Biochemist: The target is a transcriptional repressor from Cohnella, possibly just one domain of it: MDSRVHHAVDQLKSGGVRMTPQRYAILQFLMESHVHPKADDIYRALSPQYPSLSVATVYNNLKLFVDAGLVRELTYGDNSSRFDADLSDHYHAICTNCGTMVDFEHEPVREVEDAARKLTGFVVHGHRMEIYGLCPTCAKMQS

The starting binder is a nanobody, numbered sequentially along its chain: QVQLQESGGGLVQPGGSLRLSCAASGTGASLYNAGWYRQAPGKERELVASILGRGYIKYAESVEGRFTISRDNVKNTLYLQMNSLKPEDTAMYYCRDFSSQSWGQGTQVTVSS

Co-folded model of the target and the binder:
């Protein structure tokens, strides 16, 4: 690991944020994650190593990281927040069975914006898109 | 490289006010994660105030309620409004960009009766 974790930690410490073992572990988990975990996912992953850790503590640290611009909070129609330490623009695929969220890069699908403009008369400022389906693991379970 | 230039220091009586500015220039200048430090003679440089990202702000206990940090992203300028100044605030004040870990050369603040 990786200069990204060290760079983020250095910025937080320079700004006077105390980097406790729990806070470090949460940040590291996010930056190493290939999925967009919820606070509960992070809690379940880390609680064996940190018996006094609570979901509230995990969420409070995530809010700090979001406020500091190190992490993005993603909220969709299910009212649950997921967290992403990759700040580049990308689309998301969500497994409807297990809830796994996976990033993929694609040029913006401008046709959706054009259709919205024509059909609604909106001055369109952009869009966000999610793809729903089954991840490879869940798909094999149903075949 | 990011280049930082502080200004606004000077001599002021106790209870007075000063506003420090830090102008950032050069490749990658942003001050998105940045802060003010100070160093009194014979002491180590200490954090005075920081601003991270969209507005996570922290102050040293000794200045909380008296100093206000702010940032103008259009001008790439960091500010420190210092009110109710005390002789203990006498120090060289430095701006720091946390992304690049760059420092300014400092501006002197002297508070004396």
């Amino acid at each position: 690991m990786d200069s990204r974790v060290h760079h983020a930690v250095d910025q937080l410490k320079s700004g006077g944020v105390r980097m406790t073992p729990q806070r470090y572990a949460i940040l590291q988990f996010l930056m190493e994650s290939h999925v967009h975990p919820k606070a509960d996912d992070i809690y379940r992953a880390l609680s064996p190593q940190y018996p006094s850790l609570s979901v509230a503590t995990v969420y409070n640290n995530l809010k700090l990281f979001v406020d500091a611009g190190l992490v993005r909070e993603l909220t969709y129609g299910d009212n649950s927040s997921r967290f992403d330490a990759d700040l580049s623009d990308h689309y998301h695929a969500i497994c409807t069975n297990c809830g796994t969220m996976v990033d993929f890069e694609h040029e913006p699908v401008r046709e959706v914006e054009d259709a919205a403009r024509k059909l609604t008369g909106f001055v369109v400022h952009g869009h966000r898109m999610e793809i729903y389906g089954l991840c490879p693991t869940c798909a094999k379970m149903q075949s | 490289q990011v280049q930082l230039q502080e200004s606004g220091g000077g001599l002021v009586q106790p209870g007075g006010s000063l506003r420090l500015s830090c102008a950032a220039s050069g490749t990658g200048a942003s001050l998105y994660n940045a802060g003010w430090y100070r160093q009194a003679p014979g002491k180590e440089r200490e954090l005075v105030a920081s601003i991270l990202g969209r507005g996570y702000i922290k102050y040293a206990e000794s200045v909380e309620g008296r100093f206000t940090i702010s940032r103008d992203n259009v001008k790439n300028t960091l500010y420190l409004q210092m009110n109710s100044l005390k002789p203990e605030d006498t120090a060289m004040y430095y701006c720091r960009d946390f992304s690049s870990q760059s420092w300014g050369q400092g501006t002197q603040v002297t508070v004396s009766s």

How does it sit?

Structural biologist: Every structure and binding effect here comes from computational prediction, not bench measurement. The nanobody covers two target stretches, D10 to V17 and L64 to G69, each a helix running into a loop. On the first, binder F98 in CDR3 lies against Q11, S14 and G15. Binder N33 in CDR1 hydrogen-bonds to Q11, while framework Y37 and CDR3's Q101 bond to S14. CDR2 spans both stretches, with L52 against target L12 and A68, and Y56 against target V17, L64 and D67.

Biochemist: What is your best estimate for L52Y+G53F+F98M+S99M: stronger, weaker or preserved binding?

Structural biologist: Much weaker, by this estimate, with no reliable pose. Aromatic rings may crowd CDR2 where it meets target L12 and A68, while CDR3 loses the F98 ring. Any of these mutations could be responsible. The starting design remains the incumbent, our best so far.

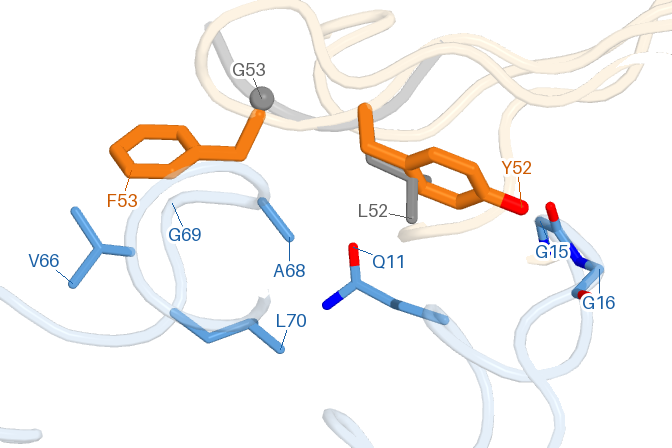
L52Y+G53F overlaid on the earlier pose near target Q11, G15 and A68, with old side chains gray, new ones orange and target residues blue. Dashes in these pictures mark polar contacts in a single prediction; only those that persist from model to model count as bonds in the text.

Biochemist: Is Y32R+Y56N+K58H+Q101R a gain-of-affinity combination?

Structural biologist: No, predicted affinity falls sharply. The candidate alters CDR1's light touch on target G69, CDR2's packing on V17, L64 and G16, and CDR3's bond to S14. Without a trustworthy pose, I cannot separate those effects.

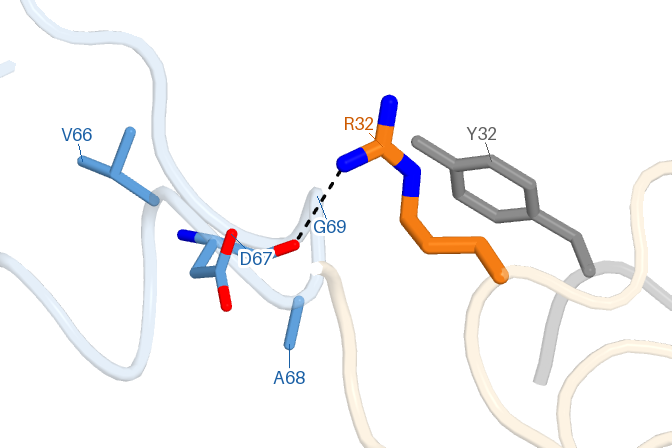
Y32R beside target V66, D67, A68 and G69.

Biochemist: G53N+Y56R+R96W+Q101K: keep or toss, binding-wise?

Structural biologist: Toss; modelled binding is far worse, and the placement is uncertain. Binder G53 and R96 only graze the target, so asparagine and bulky tryptophan may not fit there. The candidate also replaces the Y56 ring and the glutamine bonded to target S14.

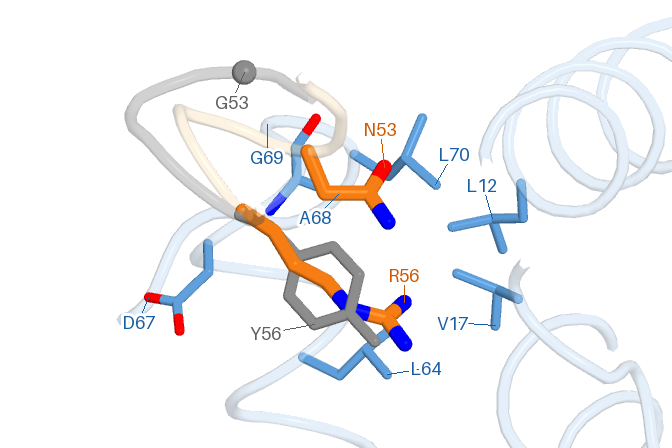
Y56R+G53N overlaid on the earlier pose near target V17, L64 and D67.

Biochemist: Might Y56N+K58N be expected to bind more poorly?

Structural biologist: No, it should bind better, and it becomes the incumbent. Both CDR2 residues actually touch less: N56 keeps only target L64, and N58 just brushes G15 and G16. But the pose shifts, so binder Y32 and N33 bond to the backbone of target D67 and A68 respectively, and Y32 rests on A68. Binder N33 gives up packing on Q11, and L52 on A68. Smaller side chains may let CDR1 settle closer.

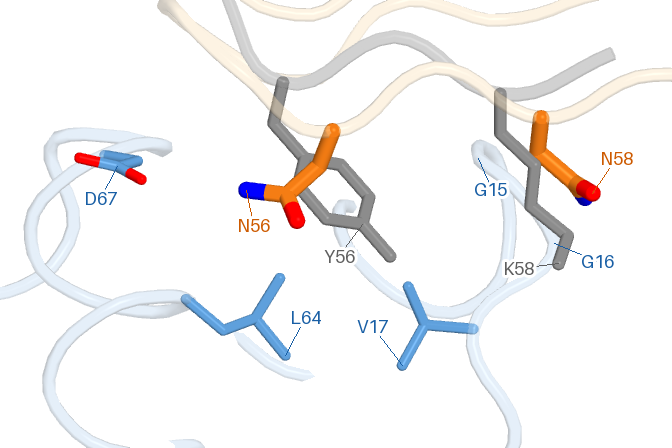
Y56N+K58N with target G15, G16, V17, L64 and D67.

Biochemist: What affinity change is expected for Y32R+L52T?

Structural biologist: A large predicted decrease, with no convincing pose. Binder Y32 had been gripping target D67 and A68, and L52 lay against L12 and G15. Shorter, polar threonine may cover that nonpolar patch poorly, though the arginine could equally be responsible.

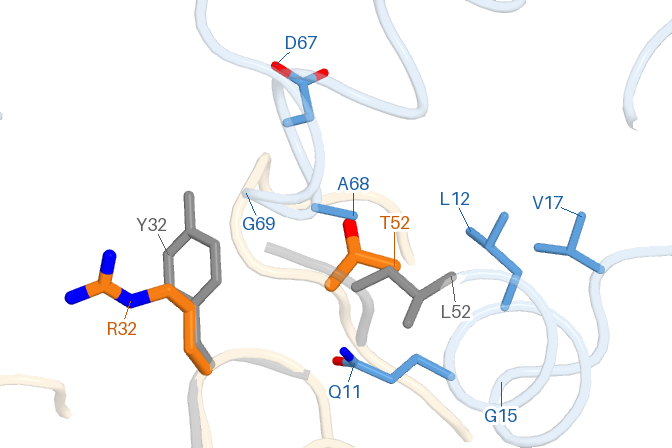
L52T+Y32R overlaid on the earlier pose near target L12, G15, D67 and A68.

Biochemist: Would you estimate that Y32R+F98Y+S99N+Q101G strengthens, weakens or preserves binding?

Structural biologist: Weakens it greatly, by this estimate, and no clear arrangement emerges. Glycine cannot make Q101's side-chain bond to target S14, and the binder residues against Q11 and A68 change too, so both halves of the interface are disturbed.

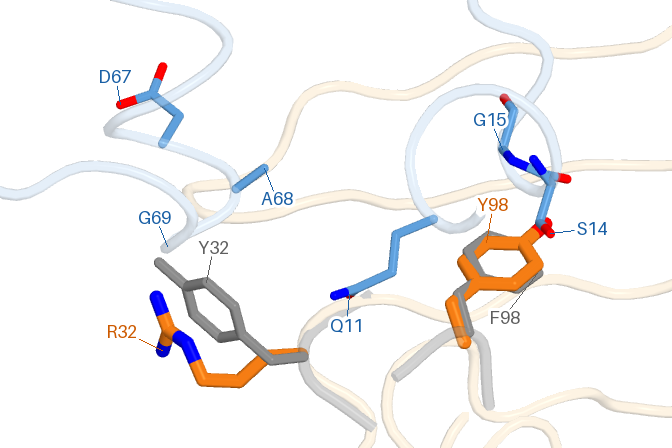
F98Y+Y32R overlaid on the earlier pose near target Q11, S14 and A68.

Biochemist: Does N58K+S99R gain affinity?

Structural biologist: No, predicted affinity is about unchanged, so the incumbent stays. The restored lysine rests on target G16 again. Binder R99 retains serine's backbone bond to target H7, which needs no particular side chain, and adds packing on Q11. Extra contact brings no evident benefit.

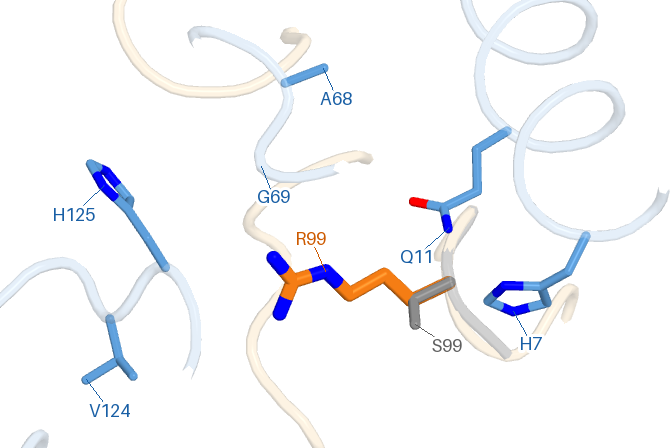
S99R near target H7 and Q11, with the old binder overlaid on the new pose.

Biochemist: Keep or toss N33M?

Structural biologist: Toss; computed binding worsens greatly. Binder N33 hydrogen-bonds to target Q11 and the A68 backbone, linking both stretches. Methionine lies against Q11, L12 and A68 but makes neither bond, and binder L52 loses contact with L12. Binder S99 picks up a bond to Q11, evidently not enough. This single mutation suggests that a small polar bridge suits the spot better than hydrophobic bulk.

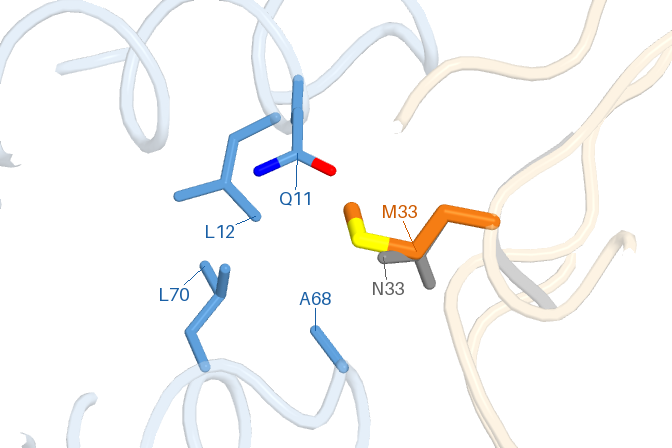
N33M among target Q11, L12, A68 and L70.

Biochemist: Might F98S bind more poorly?

Structural biologist: Yes, far poorer binding is expected, with no dependable pose. The phenylalanine covers target Q11, S14 and G15. Glycine leaves the helix surface open to a flat ring, and serine is probably too small to replace that cover.

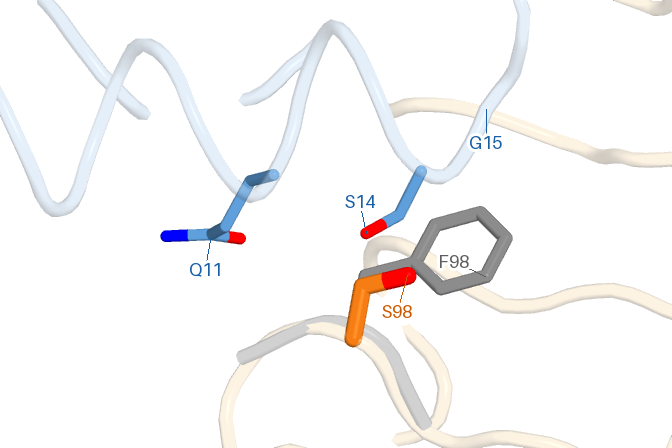
F98S overlaid on the earlier pose near target Q11, S14 and G15.

Biochemist: What is the expected change for G53R+S99V?

Structural biologist: A steep predicted decrease, again without a settled pose. Binder G53 skims target D67 and A68, and S99 bonds to H7 through backbone. Every G53 replacement so far fares badly, hinting at tight space or a need for glycine's flexibility, but each comes with other mutations.

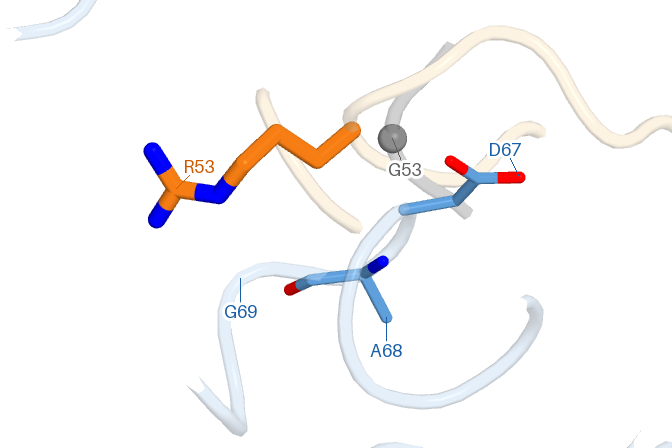
G53R overlaid on the earlier pose near target D67, A68 and G69.

Biochemist: Your best estimate for N56G+F98Y+S99R+Q101R?

Structural biologist: Weaker, by this estimate. Binder G56 loses target L64. Binder Y98 still covers Q11 and S14 and bonds to the S14 backbone, but leaves G15, while R99 keeps the backbone bond to H7. Binder R101 trades S14 for a salt bridge with target D10, and binder Y37 and R96 also lose their bonds to S14. The new interactions apparently cannot repay those losses.

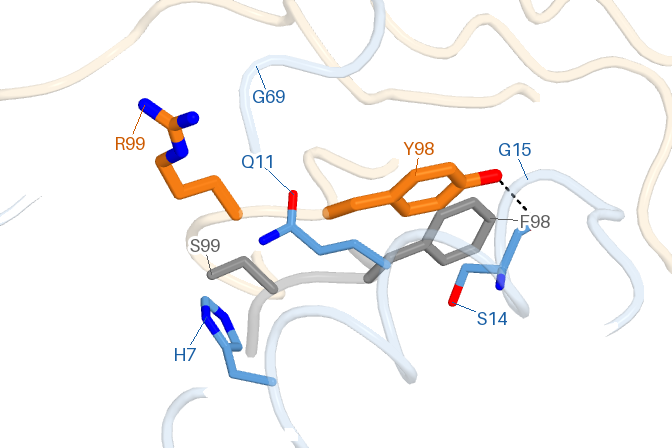
F98Y+S99R with target H7, Q11, S14 and G15.

Biochemist: Is R96K a gain-of-affinity substitution?

Structural biologist: Yes, predicted affinity improves, making this the incumbent. At this CDR3 position, lysine keeps arginine's positive charge and its hydrogen bond to target S14, while binder L52 loses contact with L12. The contacts do not explain the gain.

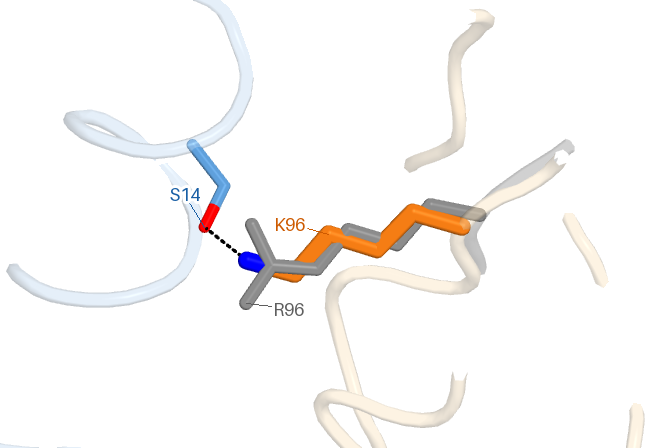
R96K beside target S14.

Biochemist: Y32H+F98R: keep or toss?

Structural biologist: Toss; predicted binding is far worse, with no credible pose. Histidine may not reach the target D67 backbone as tyrosine does, and flexible, charged arginine seems a poor substitute for the ring over S14 and G15. Either could contribute.

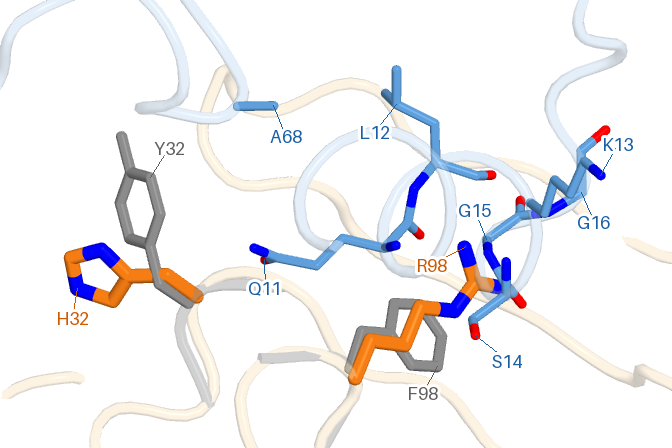
F98R+Y32H overlaid on the earlier pose near target Q11, S14, G15 and A68.

Biochemist: Might Y32R alone bind more poorly?

Structural biologist: Yes, much poorer binding is expected. Yet the arginine keeps tyrosine's contacts with target D67 and A68 and adds G69. Binder N33 gains packing on A68, and R54 and G55 now bond to D67 through their backbones, replacing R54's backbone-to-backbone bond. That rearrangement may be costly, but the contacts give no clear explanation.

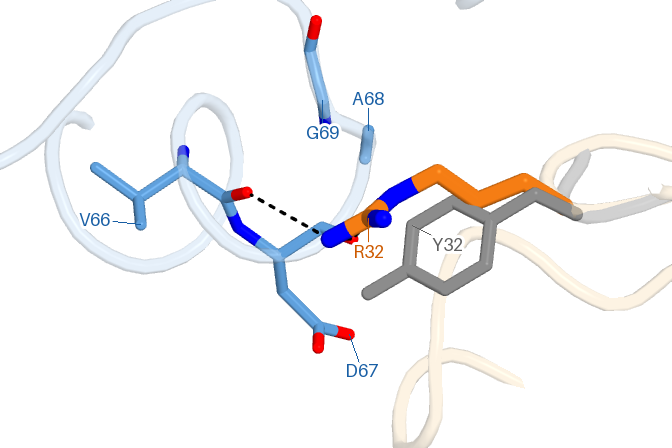
Y32R near target V66 to G69, with the old binder overlaid on the new pose.

Biochemist: What affinity change do you expect from R54E+S99N?

Structural biologist: A large decrease is predicted, and the pose becomes unreliable. Binder R54 forms a salt bridge with target D67, so glutamate would put like charges together. That is the likelier cause, since S99 only brushes target Q11, though neither mutation is isolated.

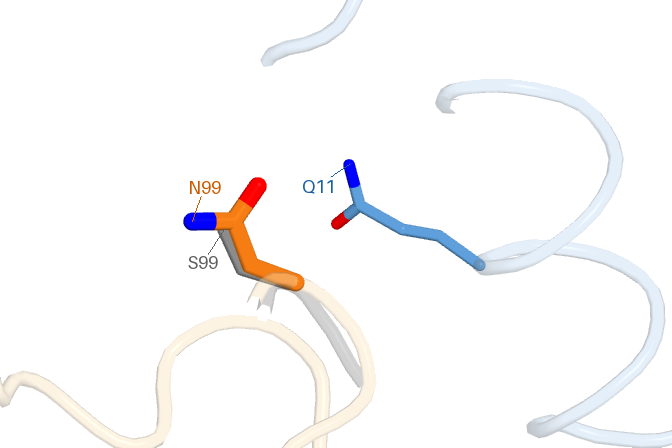
S99N overlaid on the earlier pose near target Q11.

Biochemist: Does S99T strengthen, weaken or preserve binding?

Structural biologist: Preserves it, by this estimate, and the incumbent stands. Threonine keeps a hydroxyl and bonds to target Q11, its backbone bonds to H7, and binder L52 regains L12. Added contacts around this position again make little difference.

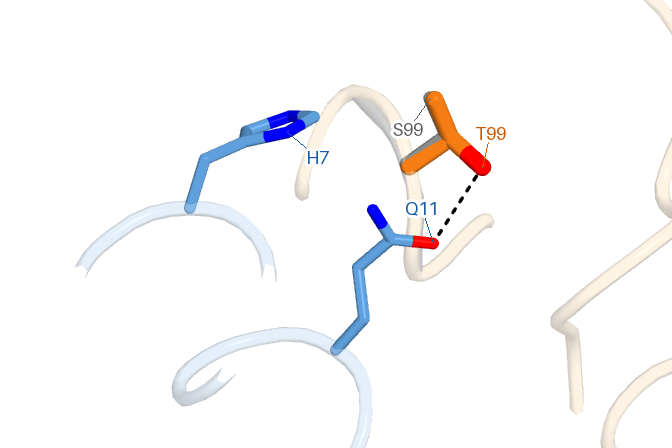
S99T with target H7 and Q11.

Biochemist: Is Y32R+S50G+L52I+G55H a gain-of-affinity combination?

Structural biologist: Yes, modelled affinity improves, and it takes over as incumbent. Where L52 met only target G15, I52 also reaches L12, V17 and A68. Binder R32 bonds to the target's V66 and D67 backbone and lies against A68 and G69. Binder H55 adds a backbone bond to D67, and N58 packs against G16. Meanwhile G50 gives up serine's bond to target G15, K96 loses S14, and R54's backbone bond to D67 rearranges.

Since Y32R alone is predicted to hurt, its effect seems to depend on the CDR2 mutations. Isoleucine's fuller hydrophobic packing is a plausible contributor, but no mutation can take sole credit.

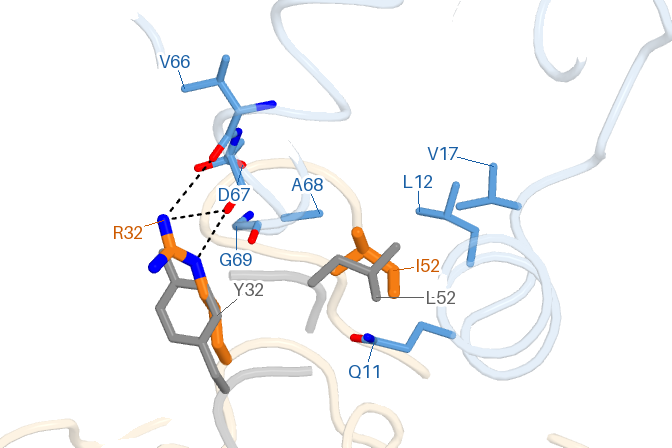
L52I+Y32R with target L12, V17 and V66 to G69.

Biochemist: N33S+N56D+F98Y+S99A: keep or toss?

Structural biologist: Toss; computed binding drops sharply, leaving no pose to trust. Serine may be too short to bridge target Q11 and A68, aspartate puts a charge against target L64, and tyrosine alters the ring over G15. Their shares cannot be separated.

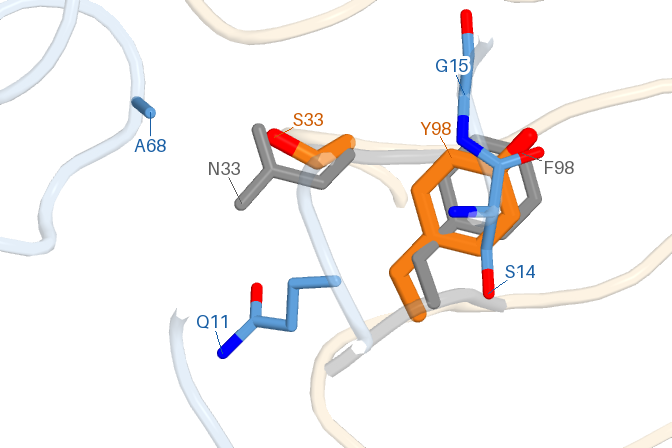
F98Y+N33S overlaid on the earlier pose near target Q11, S14, G15 and A68.

Biochemist: Which design comes out best overall?

Structural biologist: The one carrying Y32R+S50G+L52I+G55H+Y56N+K58N+R96K. It is predicted to bind far better than the start, with moderate confidence in its interface. Its sequence is: QVQLQESGGGLVQPGGSLRLSCAASGTGASLRNAGWYRQAPGKERELVAGIIGRHNINYAESVEGRFTISRDNVKNTLYLQMNSLKPEDTAMYYCKDFSSQSWGQGTQVTVSS

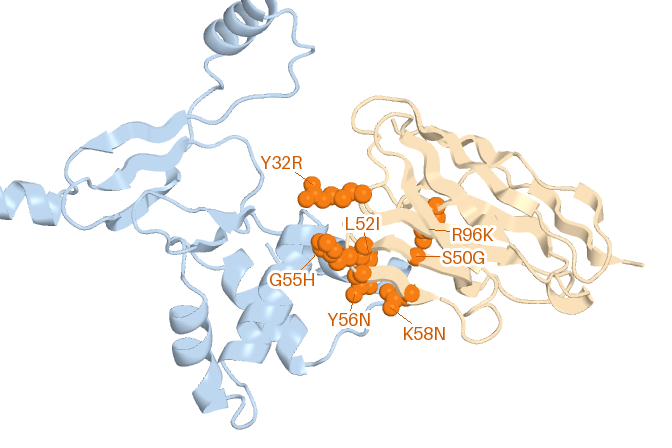
The whole final complex, with the target pale blue, the binder pale orange and side chains that differ from the start as orange spheres.

Biochemist: So what does this target want from a binder?

Structural biologist: The predictions favor a grip on both stretches. Binder F98 supplies a flat ring over target Q11, S14 and G15, and N33 a small polar bridge from Q11 to the A68 backbone. These have the clearest support from single mutations. Around them, the favored design has hydrophobic I52 against target L12, V17 and A68, positive R54 paired with D67, and Y37 and Q101 bonding to S14. It pairs compact asparagines at binder 56 and 58, and prefers lysine to arginine at 96. Arginine at 32 is favored only alongside the remodelled CDR2, while 99 accepts serine or threonine about equally.

The predictions argue against shrinking F98 or making N33 bulky and hydrophobic. Less certainly, they discourage replacing G53, putting negative charge near target D67, and giving up the bonds around target S14. More contacts alone do not promise better predicted binding.